This site posed a problem of mixed chemistry: aromatic and aliphatic side chains, which favor burial, lay among carboxylates, which are costly to strip of water without a polar partner. The target was an outer membrane protein beta-barrel domain-containing protein from Campylobacterota, and the binder was a nanobody. All structures and binding outcomes here were computed, and none was measured.

Target sequence: MKKRLLSTTAILLLASATLSAEDTQVRVGMTSISGTMNLEDASGYTTPDYDMSGSGFEVSIVGGVDKNEGFDFRPVLTLQSNKTTYNSTVDASDIMLLGEFEFAYNINEYISPFVGFYGGVGSTNIPDWDESGCVTADLGLLVGISGAISEDFGYYGKYTVGSKIYNIADDTIGVRTNPSTIKVGISYTF

Starting nanobody: QVQLVESGGGVVQTGDSLMLSCTVSGHISRASTMGWFRQTPRKQREFVAAILLIVNDPIYGNSVKGRFTVSRDNAKNMVYLRMNSLKPEDTAVYFCAVDDRSLDKDDDEEAYDYWGQGTQVTVSS

The predicted pose of the binder on its target:
């Protein structure tokens, strides 16, 4: 539970930084997820990795958007909803609140590569396991590209690799996924 | 307590198929492994197959790979062993067993906590 408290504080700090930015951008995008899942019991035994895949969507608020050439630091707050399948047999869904940082370089107004990291918390439901409201944490790295399409509209593409964890069976079984996620979407800058 | 009851045994011909069922009464964790073992009068109990219930992930003994399939009924508290291309050597008493709260699919009979009484399978030449 120490991780939950720290994640909440980090999210509040990110939200504050986002709100103090010069330009504000909103993003709407879709996700495509691949990766692995394993389970760990109380004795420390870990199963082999099982395949995982899924998709979803996200909405983000981005601060610190600077259209001038050069380095650009962008705090991001994202609400993400995904559906995944483990071992082609178990369906799961989650809702995640992510705090992100993008360290971008504006080559021009149409192309800005970036790298960064993210962390967040949320909730996972797995109906086949009769599990709901499982507190979930996610932490990882990101790379991507963004830019303008028109005066106010733009695009973004993002690739993330992460480690996502939650517990089931009265906190006796740990579930770990290692998602690799492609995100693509459109943006609007105020 | 947990009780296991096997069913579906009988007498069949070489090359036939047969499906065994194991019904679990009582409570076991969904994070459990269920196994199938078999025994003839002249041999120690032999591992046949096991399945990790939570992700429906099976393993098989070498003598039955490709011929037998273990599966689970999501709607019922039951596990199945489908036996295809049966041979006279498959003649045995078949037992189901549960290793409660274990993610480790173990082929060692000592790992299993609960056992059924067994069902006879006889394969005629």
């Amino acid at each position: 539970m120490k991780k939950r408290l720290l994640s909440t504080t980090a999210i509040l700090l990110l939200a504050s930084a986002t709100l103090s930015a010069e330009d504000t951008q909103v993003r709407v995008g879709m996700t495509s997820i691949s990766g692995t899942m394993n389970l760990e019991d109380a004795s420390g035994y870990t199963t082999p990795d099982y395949d995982m895949s899924g998709s979803g969507f996200e909405v983000s608020i981005v601060g610190g958007v600077d259209k001038n050439e050069g380095f650009d630091f962008r705090p991001v707050l994202t609400l993400q909803s995904n559906k995944t399948t483990y071992n082609s047999t178990v369906d799961a869904s989650d809702i995640m609140l992510l705090g992100e940082f993008e360290f971008a370089y504006n080559i021009n107004e149409y192309i800005s590569p970036f790298v960064g990291f993210y962390g967040g918390v949320g909730s996972t439901n797995i109906p086949d396991w009769d599990e709901s409201g499982c507190v979930t944490a996610d932490l990882g790295l990101l790379v991507g590209i963004s830019g303008a399409i028109s005066e106010d509209f733009g695009y973004y593409g993002k690739y993330t690799v992460g480690s996502k964890i939650y517990n089931i069976a009265d906190d006796t079984i740990g579930v770990r996924t290692n998602p690799s996620t492609i995100k693509v979407g459109i943006s609007y800058t105020f | 307590q947990v009780q296991l009851v096997e069913s579906g045994g009988g007498v069949v011909q070489t090359g036939d198929s047969l499906m065994l069922s194991c019904t679990v009464s009582g409570h076991i964790s969904r994070a459990s492994t269920m196994g199938w073992f078999r025994q003839t009068p002249r041999k120690q109990r032999e591992f046949v197959a096991a399945i990790l219930l939570i992700v429906n992930d099976p393993i098989y003994g070498n003598s039955v790979k490709g011929r037998f399939t273990v599966s689970r009924d999501n709607a019922k508290n039951m596990v199945y062993l489908r036996m295809n291309s049966l041979k006279p050597e498959d003649t045995a008493v078949y037992f189901c067993a549960v290793d409660d709260r274990s993610l480790d699919k173990d082929d060692d009979e000592e790992a299993y906590d609960y056992w059924g009484q067994g069902t006879q399978v006889t394969v005629s030449s």

Numbering ran sequentially along each chain, without an antibody scheme. In the starting model, Arg30 and Ala31 of CDR1 met the target's Trp129 and Ile173, respectively. CDR2 reached the target's Leu39, Tyr50, Asn87 and Trp129, while CDR3 placed Leu103 and Asp104 beside the target's Tyr45. Every swap was made in the nanobody, on the best design so far, called the parent.

## Trial 1

The predicted affinity conferred by Asp104Asn roughly equaled that of the parent. Both side chains lay against the target's Tyr45, suggesting that this contact did not need a negative charge. The parent stayed.

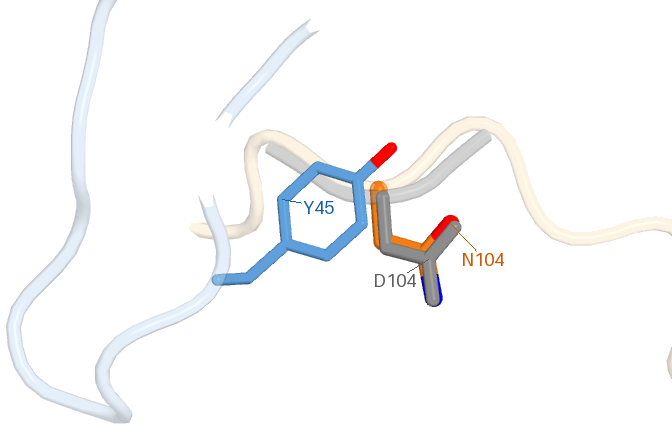
Asp104Asn beside Tyr45, with the old side chain gray, the new one orange and target residues blue. Throughout, dashed lines are the polar contacts of just the one model drawn; only those that persist from model to model count as bonds in the text.

## Trial 2

The outcome of Leu103Gly was a predicted loss of binding. Leucine had nestled among the target's Leu39, Glu40, Asp41, Tyr45, Thr47 and Ile173, whereas glycine only grazed Thr47. The binder's Ala31 also lost Ile173, although its Leu52 gained Tyr50. Removing so much buried nonpolar surface probably caused the loss, and leucine was kept.

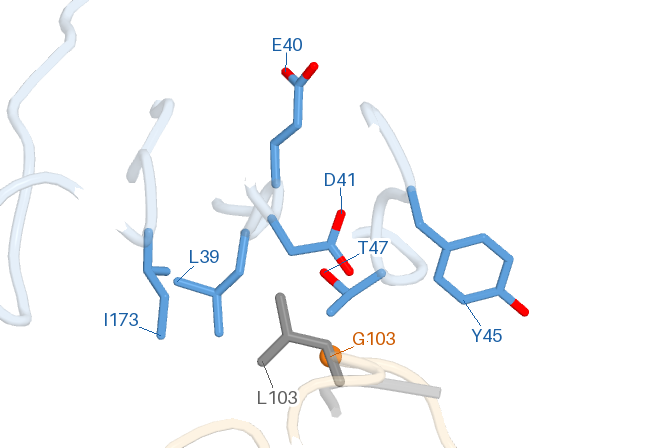
Leu103Gly with target residues Leu39, Glu40, Asp41, Tyr45, Thr47 and Ile173.

## Trial 3

The modelled interaction of the Ala31Gly/Asp57Ser/Leu103Pro variant was far weaker than the parent's. No reliable placement emerged. The swaps removed a methyl group facing the target's Ile173, a carboxylate hydrogen-bonded to its Tyr50, and the well-surrounded leucine. Any of these could have mattered, and all three swaps were dropped.

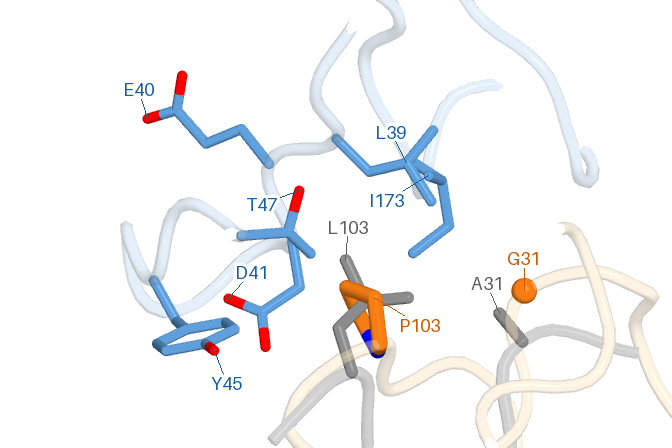
Leu103Pro and Ala31Gly with target residues including Leu39, Tyr45 and Ile173.

## Trial 4

Following Ser29Arg/Leu53Pro/Asp104Lys, predicted binding was enhanced. Lys104 kept the contact with the target's Tyr45, Arg29 brushed its Thr172, and position 53 remained without a steady partner. The binder's Asn56 newly met Thr89. Added positive charge may have suited the acidic site, and proline may have stiffened CDR2, but no swap was isolated. This variant became the parent.

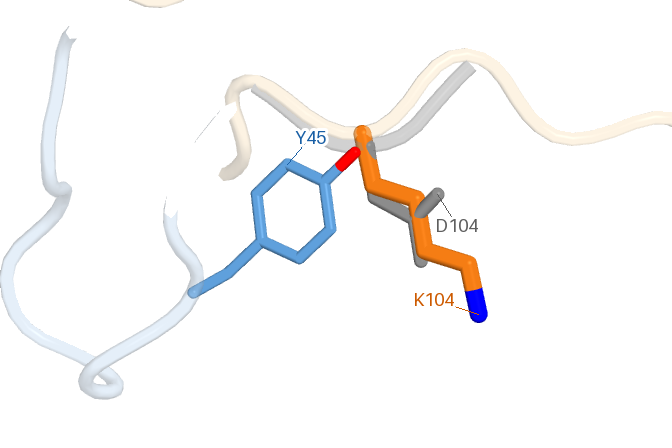
Asp104Lys beside the target's Tyr45.

## Trial 5

The computed affinity conferred by Arg29Asn/Asp57Asn/Lys104Ser fell far below the parent's, and the variant could not be placed with confidence. Two positive charges had gone, along with the carboxylate that bonded to the target's Tyr50. Their effects could not be separated, and the parent stood.

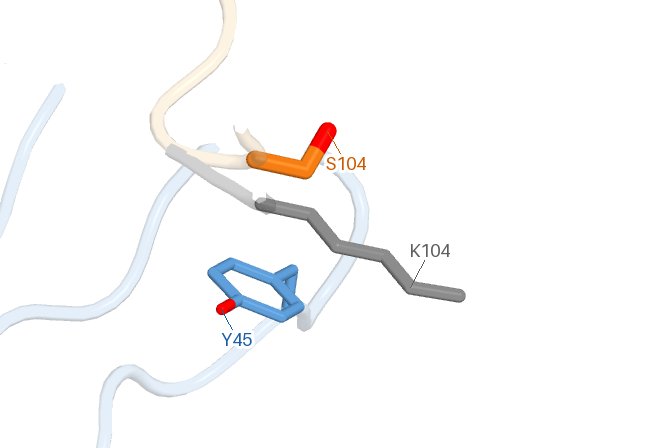
Lys104Ser beside the target's Tyr45.

## Trial 6

The outcome of Ile54Leu was a predicted gain in binding. Both isomers touched the target's Trp129 and hydrogen-bonded to it through their backbone, but leucine also reached Leu39. Moving the branch one carbon outward may have improved the fit. Isoleucine had reached Leu39 in the starting model, however, so that contact was an incomplete explanation. Leu54 was carried forward.

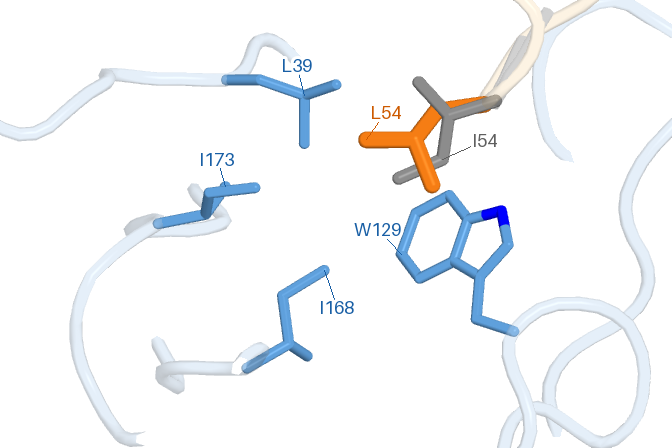
Ile54Leu with the target's Leu39, Trp129, Ile168 and Ile173.

## Trial 7

The Asn56Gln/Arg101Asp/Ser102Lys/Lys104Glu variant lost predicted binding strength against the parent. Gln56 only skimmed the target's Asn87 and Thr89, where asparagine had rested against Thr89. Position 101 lost its faint contact with Asp41, position 102 kept its own, and Glu104 still met Tyr45. A more negative CDR3 may have been unwelcome near the target's carboxylates. No swap was kept.

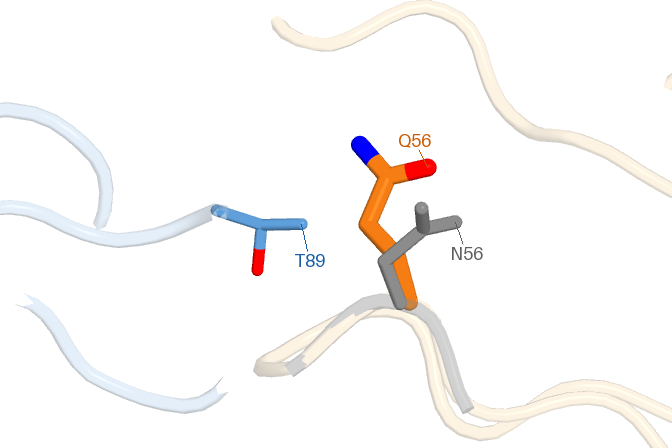
Asn56Gln beside the target's Thr89.

## Trial 8

Following Arg29Ser/Pro53Leu/Leu54Ile/Lys104Ser, predicted binding was greatly reduced. The swapped positions kept their contacts, or lack of them, although the binder's Leu103 lost a backbone hydrogen bond to the target's Asp41. Contacts explained little of so large a drop. The set largely undid trials 4 and 6, and was discarded.

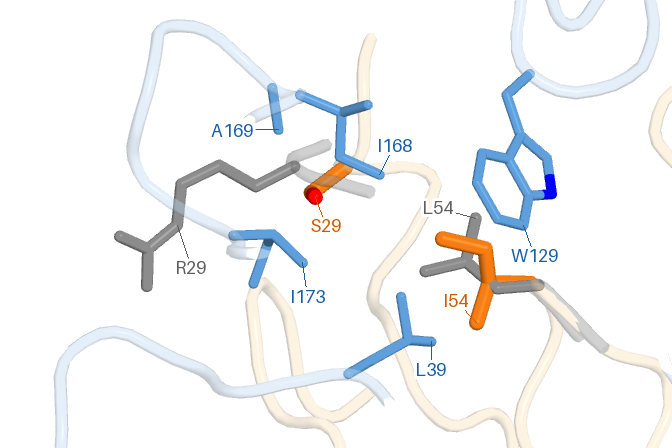
Leu54Ile and Arg29Ser with target residues including Leu39, Trp129 and Ala169.

## Trial 9

The predicted affinity conferred by Arg30Trp/Asp57Arg/Leu103Val trailed the parent's by a wide margin, with no dependable model of the complex. Arg30 had bonded to the backbone of the target's Trp129 and formed salt bridges with Asp130 and Glu131, which neutral tryptophan could not form. The other swaps reversed the charge facing Tyr50 and shortened the side chain facing Tyr45. The parent remained.

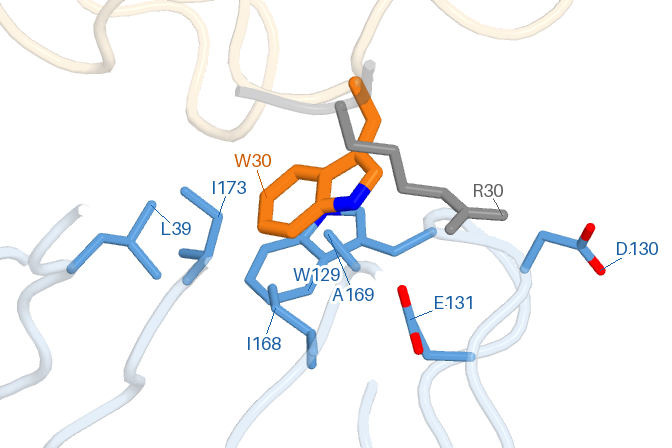
Arg30Trp with target residues including Trp129, Asp130 and Glu131.

## Trial 10

The outcome of Arg30Lys/Met34Leu/Asp108Asn/Asp113Asn was a gain in modelled binding. Lys30 kept the bond to the target's Trp129 backbone and the Glu131 salt bridge, gave up the Asp130 bridge, and leaned on Ala169 instead of Trp129 and Glu131. The other positions had no steady target contact before or after. Neutralizing two aspartates may have eased long-range repulsion, but credit could not be assigned. All four swaps entered the parent.

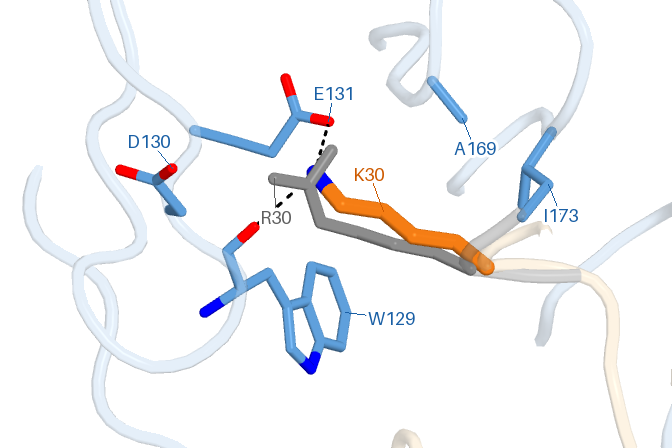
Arg30Lys with target residues including Trp129, Glu131 and Ala169.

## Trial 11

The interaction made by the Leu103Tyr variant was predicted to be much weaker than the parent's. Tyrosine retained leucine's neighbors and added the target's Glu40, but lost the backbone hydrogen bond to Asp41. The binder's Ser102 also lost its bond to Asp41, Arg72 its salt bridge to Asp128, and Lys30 its contact with Ala169. The ring was probably too bulky for the binder to seat as before. Leucine stayed.

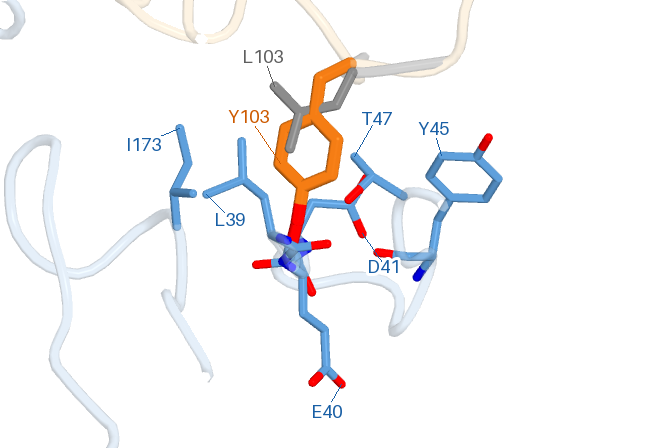
Leu103Tyr with target residues including Glu40, Asp41 and Tyr45.

## Trial 12

Following Pro53Val/Leu54Ile/Leu103Gly, predicted binding was sharply reduced. Val53 had no steady partner and Ile54 kept leucine's contacts, but Gly103 only grazed the target's Asp41, Tyr45 and Thr47. The binder's Lys30 traded Ala169 for contacts with Trp129 and Asp171, while Arg72 and Ser102 lost their polar links. Leu103Gly and the return to Ile54 were both unfavorable in light of trials 2 and 6. The set was dropped.

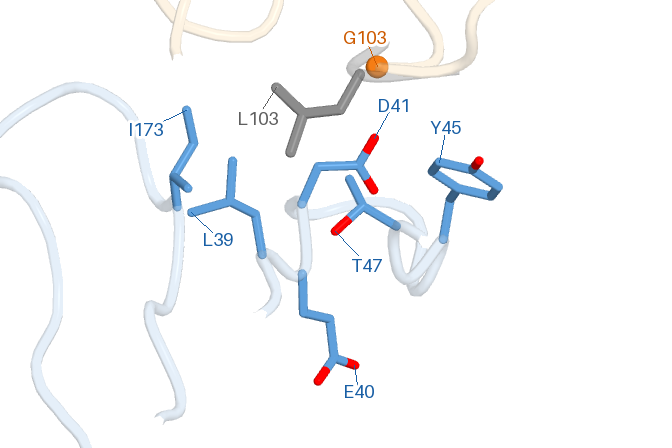
Leu103Gly with target residues including Asp41, Tyr45 and Thr47.

## Trial 13

The computed affinity conferred by Lys30Arg/Leu54Ile/Val55Pro/Leu103Phe lay far below the parent's, and the binder's position was uncertain. Val55 had touched the target's Tyr50 and made a backbone hydrogen bond to Asn87. Proline, lacking an amide hydrogen, might have disrupted that bond, while phenylalanine might have crowded the site as tyrosine apparently did. Nothing was carried forward.

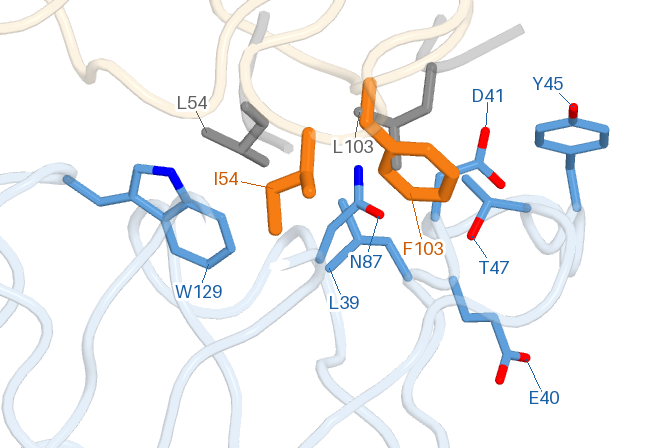
Leu103Phe and Leu54Ile with target residues including Leu39, Tyr45 and Trp129.

## Trial 14

The outcome of Lys30Arg/Leu52Arg/Asp57Ser was a large predicted loss of binding. Arg30 kept the salt bridge to the target's Glu131 but moved its backbone partner from Trp129 to Asp130. Position 52 remained marginal. Ser57 lost all steady contact with Tyr50, and the binder's Asn56 left Thr89, suggesting that CDR2 had loosened. The parent was retained.

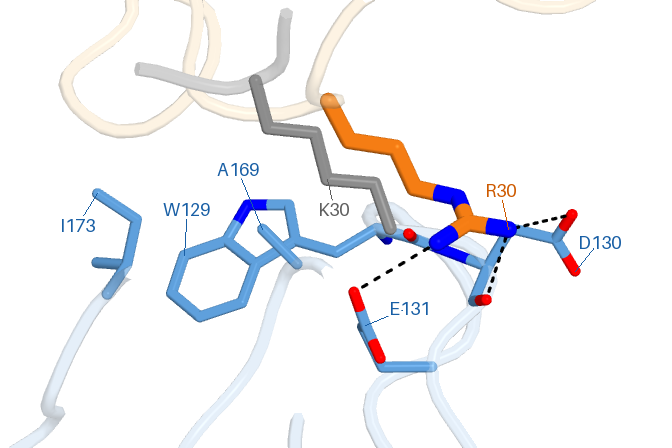
Lys30Arg with target residues including Trp129, Asp130 and Glu131.

## Trial 15

The Lys30Arg/Ala31Gly/Leu52Gln/Asp57Tyr variant lost much predicted strength against the parent. Arg30 preserved the polar links to the target's Trp129 and Glu131, but Gly31 lost Ile173 and Gln52 had no steady partner. Tyr57 touched Tyr50 without aspartate's hydrogen bond. The binder's Val55 gained Met37, while Arg72 lost Asp128. Several losses probably added up, and the swaps were discarded.

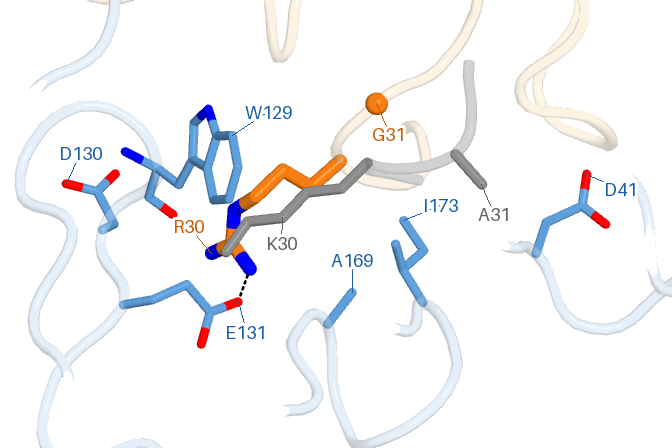
Lys30Arg and Ala31Gly with target residues including Trp129, Glu131 and Ile173.

## Trial 16

Following Leu52Glu, predicted binding was reduced. Leucine had only brushed the target's Thr47 and Tyr50, and glutamate made no steady contact. Elsewhere, the binder's Asn56 lost Thr89, Arg72 lost Asp128, and Leu103 lost Ile173. Leu52 may therefore have supported neighboring loops, or the new charge may have been repelled. Leucine was kept.

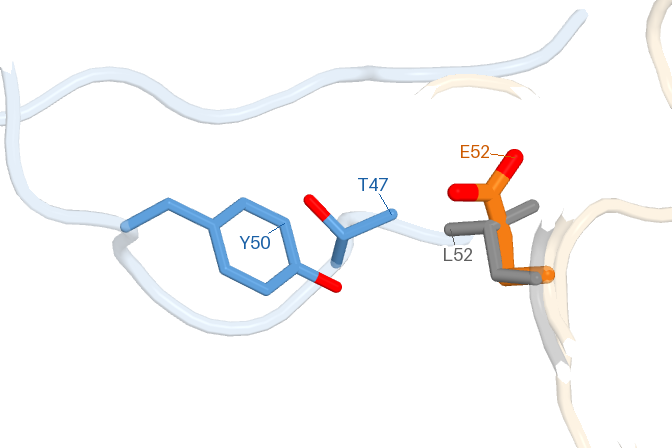
Leu52Glu with the target's Thr47 and Tyr50.

## Trial 17

The predicted affinity conferred by Val55Gly trailed the parent's by far. Glycine lost the contact with the target's Tyr50 and the hydrogen bond to Asn87, which it now merely grazed. The binder shifted: Arg29 met Ala169, and Lys30 exchanged its former interactions for a Trp129 contact and an Asp130 salt bridge. Valine probably both covered Tyr50 and restrained the backbone. It was retained.

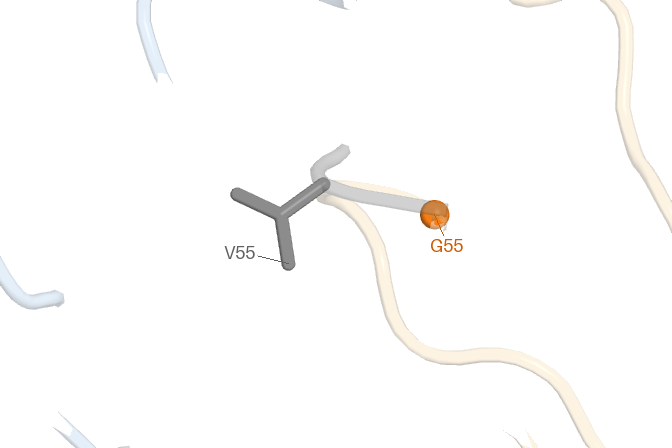
Val55Gly with the old binder laid onto the new pose, and no target residue close enough to be drawn.

## What the predictions favored

The best design came from trial 10 and was predicted to bind far better than the start, with a confidently modelled interface. It carried Ser29Arg/Arg30Lys/Met34Leu/Leu53Pro/Ile54Leu/Asp104Lys/Asp108Asn/Asp113Asn.

Final nanobody: QVQLVESGGGVVQTGDSLMLSCTVSGHIRKASTLGWFRQTPRKQREFVAAILPLVNDPIYGNSVKGRFTVSRDNAKNMVYLRMNSLKPEDTAVYFCAVDDRSLKKDDNEEAYNYWGQGTQVTVSS

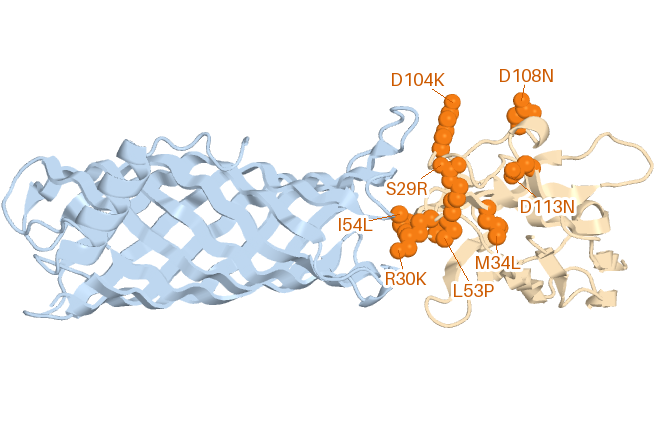
The final complex, with the target pale blue, the binder pale orange and side chains differing from the start as orange spheres.

The predictions favored aliphatic side chains of the right shape: Leu103 among the target's Leu39, Tyr45 and Ile173, Leu54 against Leu39 and Trp129, and Val55 against Tyr50, with Leu52 at the margin. Single swaps supported each choice. Positions 103, 54 and 55 also made backbone hydrogen bonds to Asp41, Trp129 and Asn87, respectively.

Around them, the favored design set Lys30 against the target's Glu131, Ala31 against Ile173, Ser102 against Asp41, and framework Arg72 and Asn74 against Asp128. Asp57 hydrogen-bonded to Tyr50, and every variant replacing it fared far worse, though always with other swaps. Position 104 held Tyr45 with varied side chains, and a less negative binder generally seemed to help. The changes to avoid, by these predictions, were glycine or an aromatic ring at 103, glycine at 55, glutamate at 52 and, less certainly, loss of the carboxylate at 57.